# Side-chain swaps in a minibinder against azurin

The target is azurin from Pseudomonadota.

Target sequence: MMKIIKTVLITLIVSQANSVVAASCEQTIEGNDMLQFNLKEIVMSSTCSEVTINLKHTGQLAGNIMGHNWVLSKTEDFMAVALAGGSAGPSENYVPLNDSRVIASTVIIGGGEETSVTFSLASLGIGEDYTFFCSFPGHYAIMKGAFIITN

Starting binder sequence: QEKLAREYFRLIIRLIAELNGEEPFLEKDARDFLEHFKGASPEDQEILMKAIEKRVEQLKQEQEELEKRKRLQ

Here is the predicted structure of the unmutated complex.
């Protein structure tokens, strides 16, 4: 009886440890026709040297009507980058070219499409404020969230 | 139909701003949305209208839940 109880406890601990230790440097986020991201925050370990964000558009509408991208900046720069993106236009995926405030960005996608971006965390810091958003005109007011680097 | 789409988009912006404790934002954002709505086919306008109506319903429910929690504290 005592050996069976110990075996069950050890098994549960090992199972929980495996689940907790498996850190991911990759995150999928979805945008839809309801002007929604399915996540309000993305959390990444500071042990990730690079991060991959996969964006999926789960809606039906074309990219010229309900286009979504994933753009990352410091929170203090977010509004300025979004507005500059609007001026950059659709040919630039609504992201200002060669703008150092843009940490990472994807292309614009429409319903049923997917895209990804991989970027380095080397210049980013724990406890600094980062915002991800969609820069399709008007969407930044609605489609935004926190990008968090943690230990 | 255009007028109604603009009204719904403005409402979405307002509800999001209130939920986040932000100031309601710019006529510019509503205008930019309307520009892309106007260029869409009648079929795509119908799909978009249904989507933003459903989004408004969601946001109203979130606002109601938040107000309910404040009253219970």
């Amino acid at each position: 009886m005592m050996k069976i109880i110990k075996t069950v406890l050890i098994t549960l601990i090992v199972s929980q440890a495996n689940s907790v230790v498996a850190a991911s440097c990759e995150q999928t986020i979805e945008g839809n026709d309801m002007l929604q991201f399915n996540l309000k925050e993305i959390v990444m370990s500071s042990t990730c040297s690079e991060v991959t964000i996969n964006l999926k558009h789960t809606g039906q509408l074309a990219g010229n009507i309900m286009g979504h991208n994933w753009v990352l900046s410091k929170t203090e720069d977010f509004m300025a980058v979004a507005l500059a993106g609007g001026s950059a236009g659709p040919s630039e995926n609504y992201v200002p070219l060669n703008d150092s405030r843009v940490i990472a960005s994807t292309v614009i996608i429409g319903g049923g499409e997917e895209t990804s971006v991989t970027f380095s965390l080397a210049s980013l810091g724990i406890g600094e404020d980062y915002t991800f958003f969609c820069s399709f005109p008007g969407h930044y007011a609605i489609m935004k969230g926190a990008f968090i680097i943690t230990n | 139909q255009e007028k109604l789409a603009r009204e719904y988009f403005r409402l979405i912006i307002r509800l999001i701003a209130e939920l986040n404790g932000e100031e309601p934002f710019l006529e510019k954002d509503a205008r930019d949305f309307l520009e892309h709505f106007k260029g869409a086919s009648p079929e795509d306008q119908e799909i978009l209208m249904k989507a933003i109506e459903k989004r408004v319903e969601q946001l109203k429910q979130e606002q109601e839940e938040l107000e309910k929690r404040k009253r219970l504290q």

None of these binders has been made or tested, and all structures and binding effects are computed predictions.

## 1. Phe37Val

The first candidate shrinks Phe37, a residue in the binder's second helix with no stable target contact, to valine. The predicted effect on binding is negative, and the starting design remains the current lead. Valine makes no stable contact either, so the interface does not explain the loss. The larger ring may support the binder's own fold.

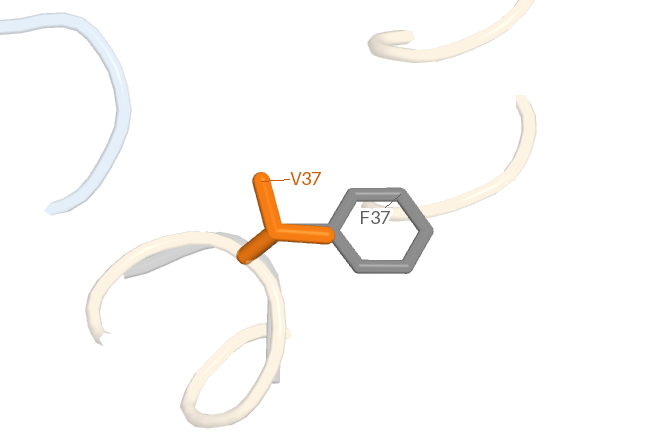
Phe37Val, with the old side chain gray and the new one orange; target residues, blue in the close-ups, are too distant to appear here. Each close-up shows one of several predicted models, with close polar atoms joined by dashes; a bond that most other predictions lack is treated as absent in the text.

## 2. Leu48Met

Leu48, in the binder's third helix, rests against target Leu61. The Leu48Met variant is predicted to bind better and becomes the current lead. Methionine keeps that contact, and its flexible, unbranched chain may fit the hydrophobic surface more comfortably. Elsewhere, binder Phe25 reaches target Ala141, and binder Glu62 forms a salt bridge with target Lys40.

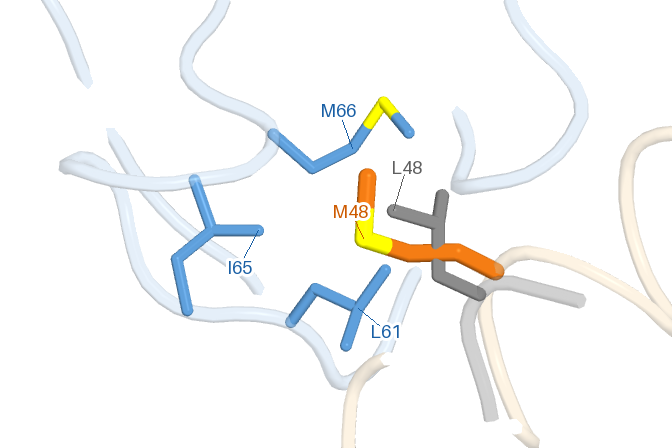
Leu48Met beside target Leu61, Ile65 and Met66.

## 3. Lys54Met

Lys54, further along the third helix, lies against target Met34. Carrying Lys54Met, the binder is expected to attach far less firmly, and the swap is dropped. Methionine still touches Met34, but the hydrogen bond from binder Gln58 to target Gln36 disappears, as does the new salt bridge. Lysine's charged tip may help organize these polar contacts.

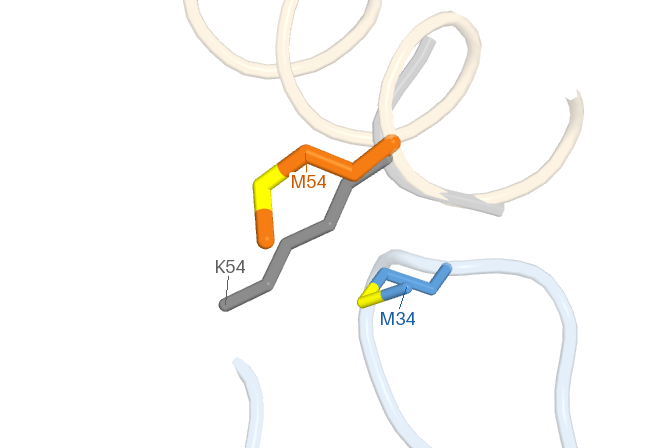
Lys54Met beside target Met34.

## 4. Lys54Arg and Arg55Trp

Here Lys54Arg is examined with Arg55Trp. Both original residues touch target Met34, and Arg55 also hydrogen-bonds to its backbone and contacts target Gln36. Predicted binding is greatly diminished, so the current lead stands. The variant cannot be placed reliably on the target. Losing arginine's hydrogen bond is a plausible cause, although the two swaps cannot be separated.

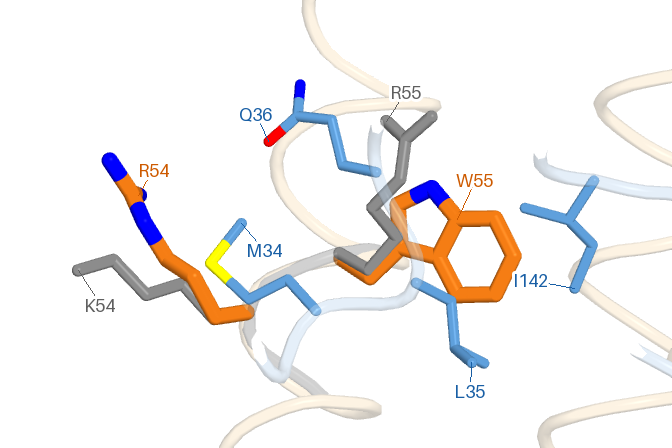
Arg55Trp and Lys54Arg, overlaid on the earlier pose, near target Met34, Leu35, Gln36 and Ile142.

## 5. Phe25Glu and His36Thr

Binder loop residue Phe25 touches target Phe78, Met79, Tyr140 and Ala141, while His36, in the second helix, meets target Phe136 and Pro137. The computed effect of Phe25Glu with His36Thr is roughly neutral, and neither is kept. Glu25 only grazes Tyr140, and binder Asp29 loses its hydrogen bond to that residue. Thr36 trades Pro137 for target Ile65, which may offset those losses.

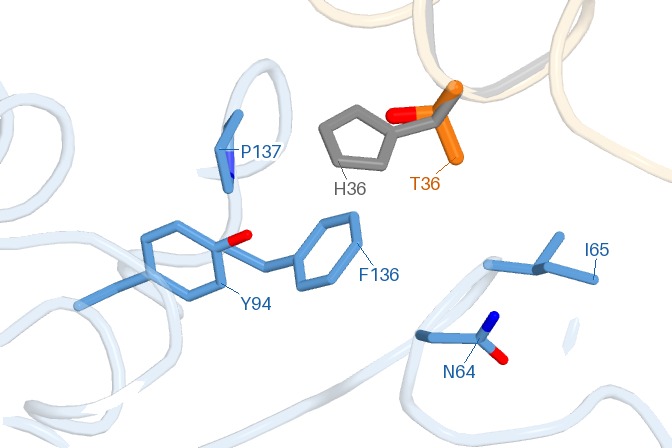
His36Thr among target Asn64, Ile65, Tyr94, Phe136 and Pro137.

## 6. His36Ile

This candidate replaces only His36, the neighbor of target Phe136 and Pro137. The His36Ile variant is modelled as the better binder and becomes the current lead. Like threonine, isoleucine touches target Ile65 and Phe136, and a nonpolar side chain probably suits this pair better than histidine's polar ring. The binder's Glu62 salt bridge is lost, suggesting that it is dispensable.

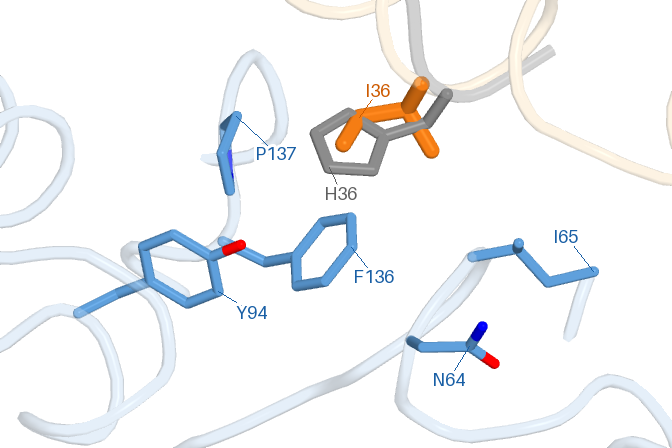
His36Ile among target Asn64, Ile65, Tyr94, Phe136 and Pro137.

## 7. Ile36Leu

Binder Ile36, which spans target Ile65 and Phe136, is exchanged for its isomer leucine. With Ile36Leu, the binder is predicted to attach much less firmly, so isoleucine stays. Leucine retains only Phe136, while binder Ile13 loses target Ile142 and binder Lys28 loses target Leu83. Shape appears to matter: isoleucine and threonine both branch next to the backbone and reach Ile65, whereas leucine branches one carbon further out.

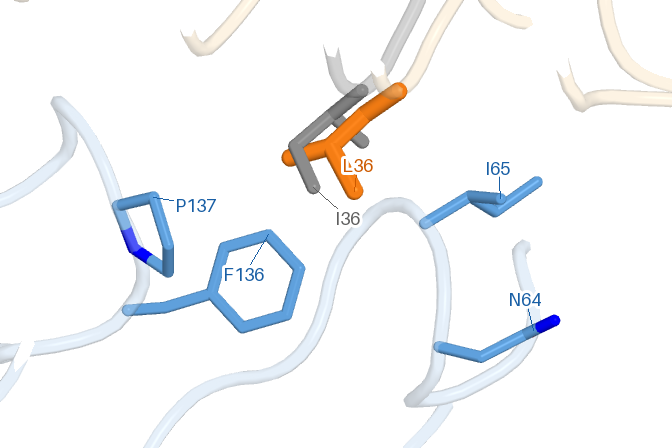
Ile36Leu near target Asn64, Ile65, Phe136 and Pro137.

## 8. Lys28Leu and Ala51Tyr

Here Lys28Leu is examined with Ala51Tyr. Lys28, in the second helix, touches target Leu83, and Ala51, in the third, meets target Asp33 and Met34. Predicted binding is essentially unaffected, and the current lead is retained. Leu28 merely brushes target Tyr140, while Tyr51 keeps alanine's partners. There seems to be room for the ring, though binder Ala40 and Asp44 lose contact with target Ile65 and Leu61, respectively.

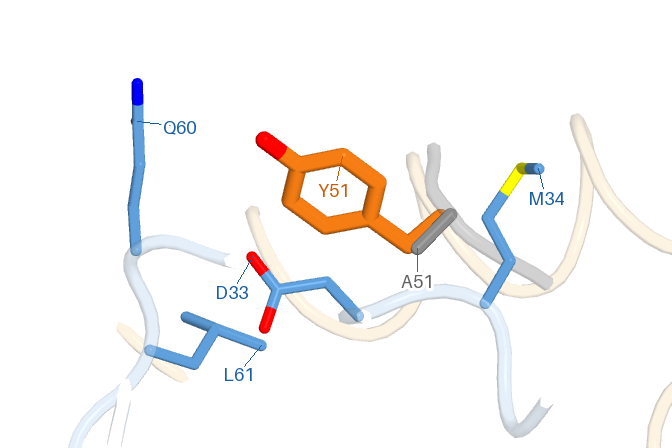
Ala51Tyr near target Asp33, Met34, Gln60 and Leu61.

## 9. Ile36Thr and Ala51Gly

Binder Ile36, against target Ile65 and Phe136, becomes threonine, and Ala51, against target Asp33 and Met34, becomes glycine. The expected effect on binding is about neutral, and the pair is set aside. Thr36 preserves both contacts, consistent with the branching argument, while Gly51 scarcely reaches its partners. A new hydrogen bond from binder Asp29 to the target's Ala141 backbone may help compensate.

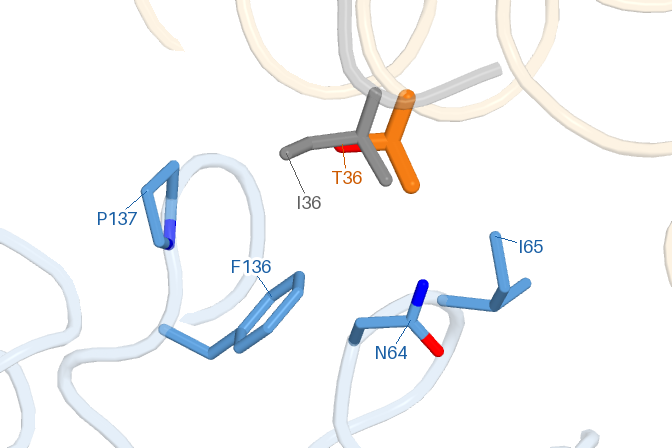
Ile36Thr near target Asn64, Ile65, Phe136 and Pro137.

## 10. Asp29Leu and Glu35Pro

In the binder's second helix, Asp29 hydrogen-bonds to target Tyr140 and touches Ala141, whereas Glu35 has no lasting target contact. The Asp29Leu, Glu35Pro variant is predicted to bind better and becomes the current lead. Leu29 lies against Tyr140 without the hydrogen bond, and Pro35 stays clear of the target. In the first helix, Phe9 loses its contacts while Leu15 and Leu19 reach target Ile142. Leucine may be easier to bury than aspartate, or proline may reshape the helix; neither swap is tested alone.

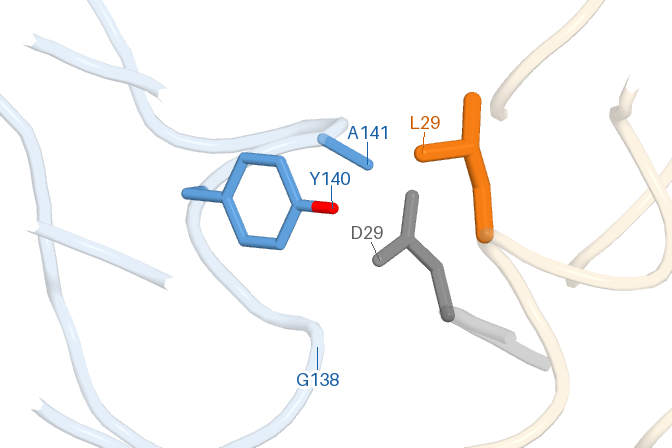
Asp29Leu near target Gly138, Tyr140 and Ala141.

## 11. Ile16Val and Lys28Met

Ile16, in the binder's first helix, touches target Ala141 and Ile142, while Lys28 now has no stable partner. Carrying Ile16Val and Lys28Met, the binder is expected to attach more firmly, making this the current lead. Val16 keeps Ile142, and Met28 extends across target Gly138, Tyr140 and Ala141. Binder Phe9 regains target Leu35, and binder Glu22 forms a salt bridge with target Lys144. The pair may seat the helices better, but the credit cannot be divided.

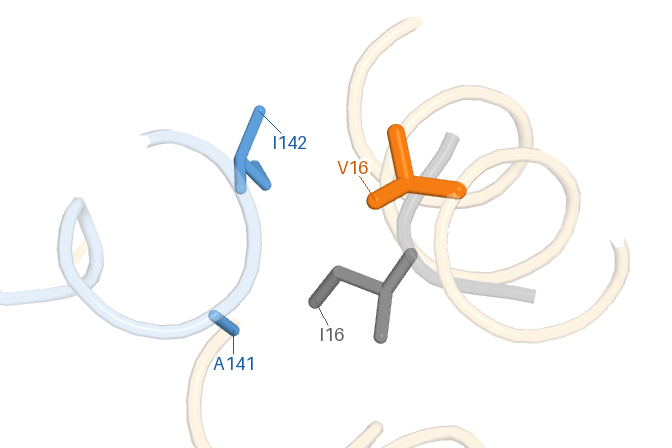
Ile16Val beside target Ala141 and Ile142.

## 12. Met48Phe and Arg55His

Here Met48Phe is examined with Arg55His. Binder Met48 contacts target Leu61, and Arg55 bonds to the target's Met34 backbone. Computed binding is sharply diminished, and both swaps are discarded. No dependable pose emerges. Histidine may be too short for arginine's hydrogen bond, or phenylalanine too rigid beside Leu61.

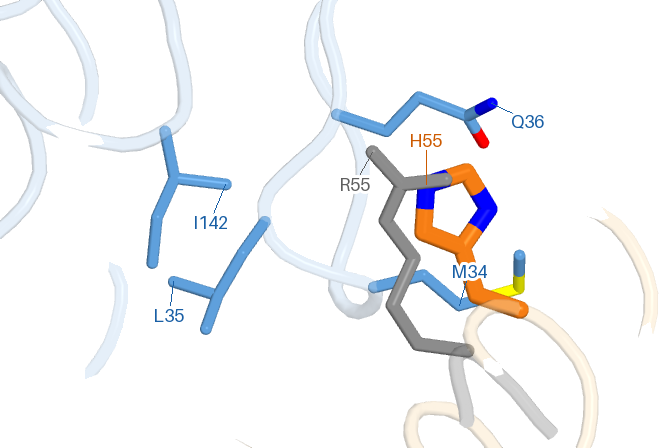
Arg55His, overlaid on the earlier pose, near target Met34, Leu35, Gln36 and Ile142.

## 13. Asp32Leu and Met48Arg

Asp32, in the binder's second helix, touches target Pro137 and hydrogen-bonds to the Gly138 backbone, while binder Met48 adjoins target Leu61. The predicted effect of Asp32Leu with Met48Arg is strongly negative, leaving the current lead unchanged. The binder's placement is again uncertain. Either swap could be responsible, since leucine cannot form aspartate's hydrogen bond and arginine brings charge to a hydrophobic contact.

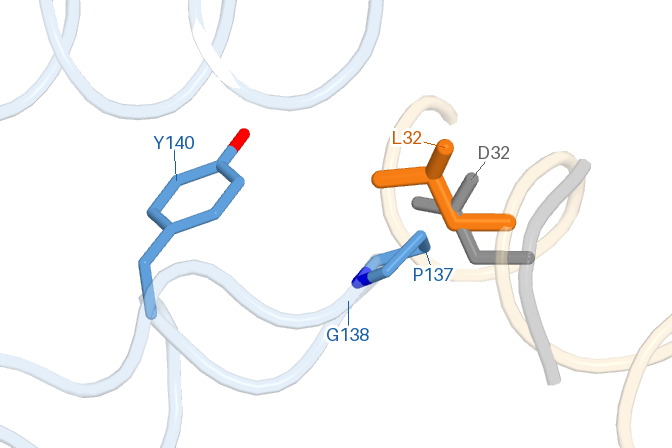
Asp32Leu, overlaid on the earlier pose, near target Pro137, Gly138 and Tyr140.

## 14. Met28Ala and Glu67Lys

Binder Met28 covers target Gly138, Tyr140 and Ala141, and Glu67, in the third helix, has no stable target contact. The Met28Ala, Glu67Lys variant shows no clear predicted gain or loss and is not adopted. Ala28 only skims those residues, and Lys67 finds no partner. A new hydrogen bond from binder Arg31 to Tyr140 may compensate, or methionine may contribute less than its contacts suggest.

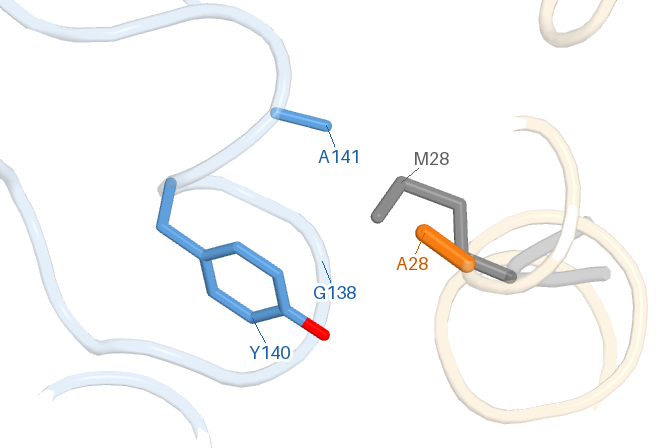
Met28Ala near target Gly138, Tyr140 and Ala141.

## 15. Arg6Glu and Met28Leu

Arg6, in the binder's first helix, makes no lasting target contact, whereas Met28 lies over target Gly138, Tyr140 and Ala141. With Arg6Glu and Met28Leu, the binder is predicted to attach less firmly, so the current lead holds. The pose shifts, Leu28 meets target Met79 instead, and binder Asp32 loses its hydrogen bond to Gly138. Leu28 was tolerated in candidate 8, so the charge reversal may contribute, although Glu6 does not engage the target.

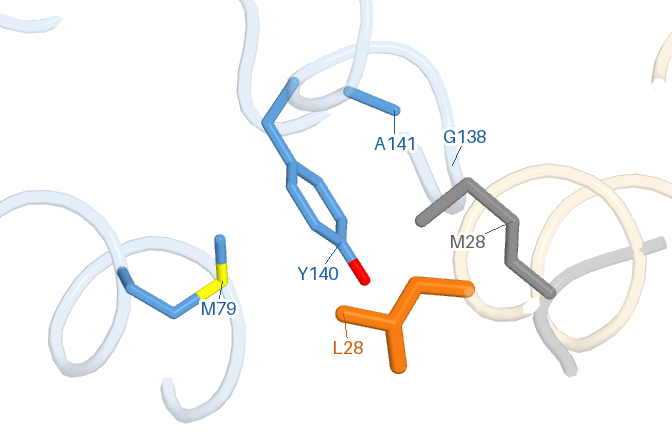
Met28Leu near target Met79, Gly138, Tyr140 and Ala141.

## 16. Arg55Leu

Here Arg55Leu is examined alone, replacing the binder residue that touches target Met34 and Gln36 and bonds to the Met34 backbone. Modelled binding is greatly diminished, and arginine stays. Leucine contacts target Leu35, Gln36 and Ile142 but cannot supply the hydrogen bond, and binder Phe9, Ile12 and Val16 lose their target contacts. This single swap supports the inference that Arg55 anchors the pose.

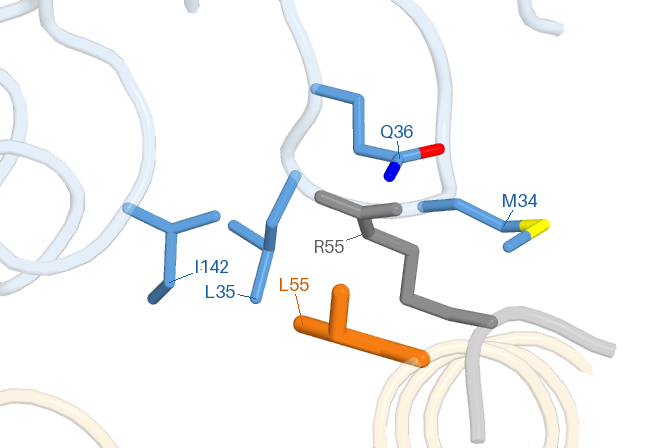
Arg55Leu near target Met34, Leu35, Gln36 and Ile142.

## What the predictions favor against azurin

The best design is candidate 11, which carries Ile16Val, Lys28Met, Asp29Leu, Glu35Pro, His36Ile and Leu48Met. It is predicted to bind far better than the starting design, with a confidently modelled interface.

Final binder sequence: QEKLAREYFRLIIRLVAELNGEEPFLEMLARDFLPIFKGASPEDQEIMMKAIEKRVEQLKQEQEELEKRKRLQ

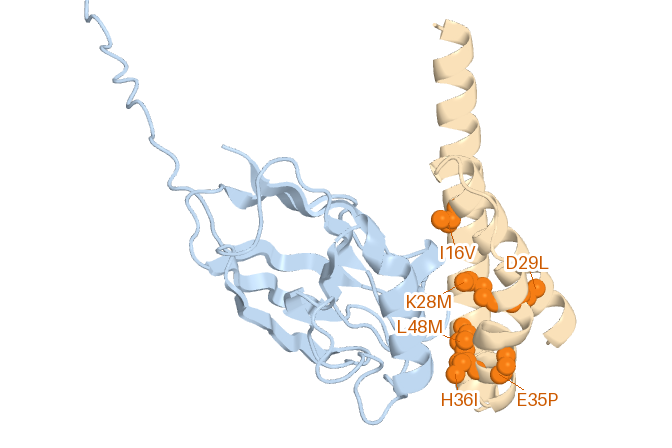
The final complex, with the target pale blue, the binder pale orange and the side chains that differ from the start as orange spheres.

The predictions favor well-fitted nonpolar side chains over the target's hydrophobic surface. The clearest cases are binder Ile36 against target Ile65 and Phe136, and binder Met48 against target Leu61. Binder Phe9, Ile12, Val16 and Phe33 together cover target Leu35 and Ile142, while Met28 and Leu29 are supported only as parts of paired swaps.

Polar binder residues appear to hold this surface in register. The predictions favor keeping Arg55 for the target's Met34 backbone, Lys54 beside it and, less certainly, Asp32 for the target's Gly138 backbone. Binder positions 25, 28 and 51 seem more forgiving.

The swaps to avoid, on these predictions, are leucine at binder position 36 or 55, methionine at 54, and valine at 37, even though that position has no stable target contact. Aromatic residues at 55, and phenylalanine or arginine at 48, are also suspect, although each is seen only alongside another swap.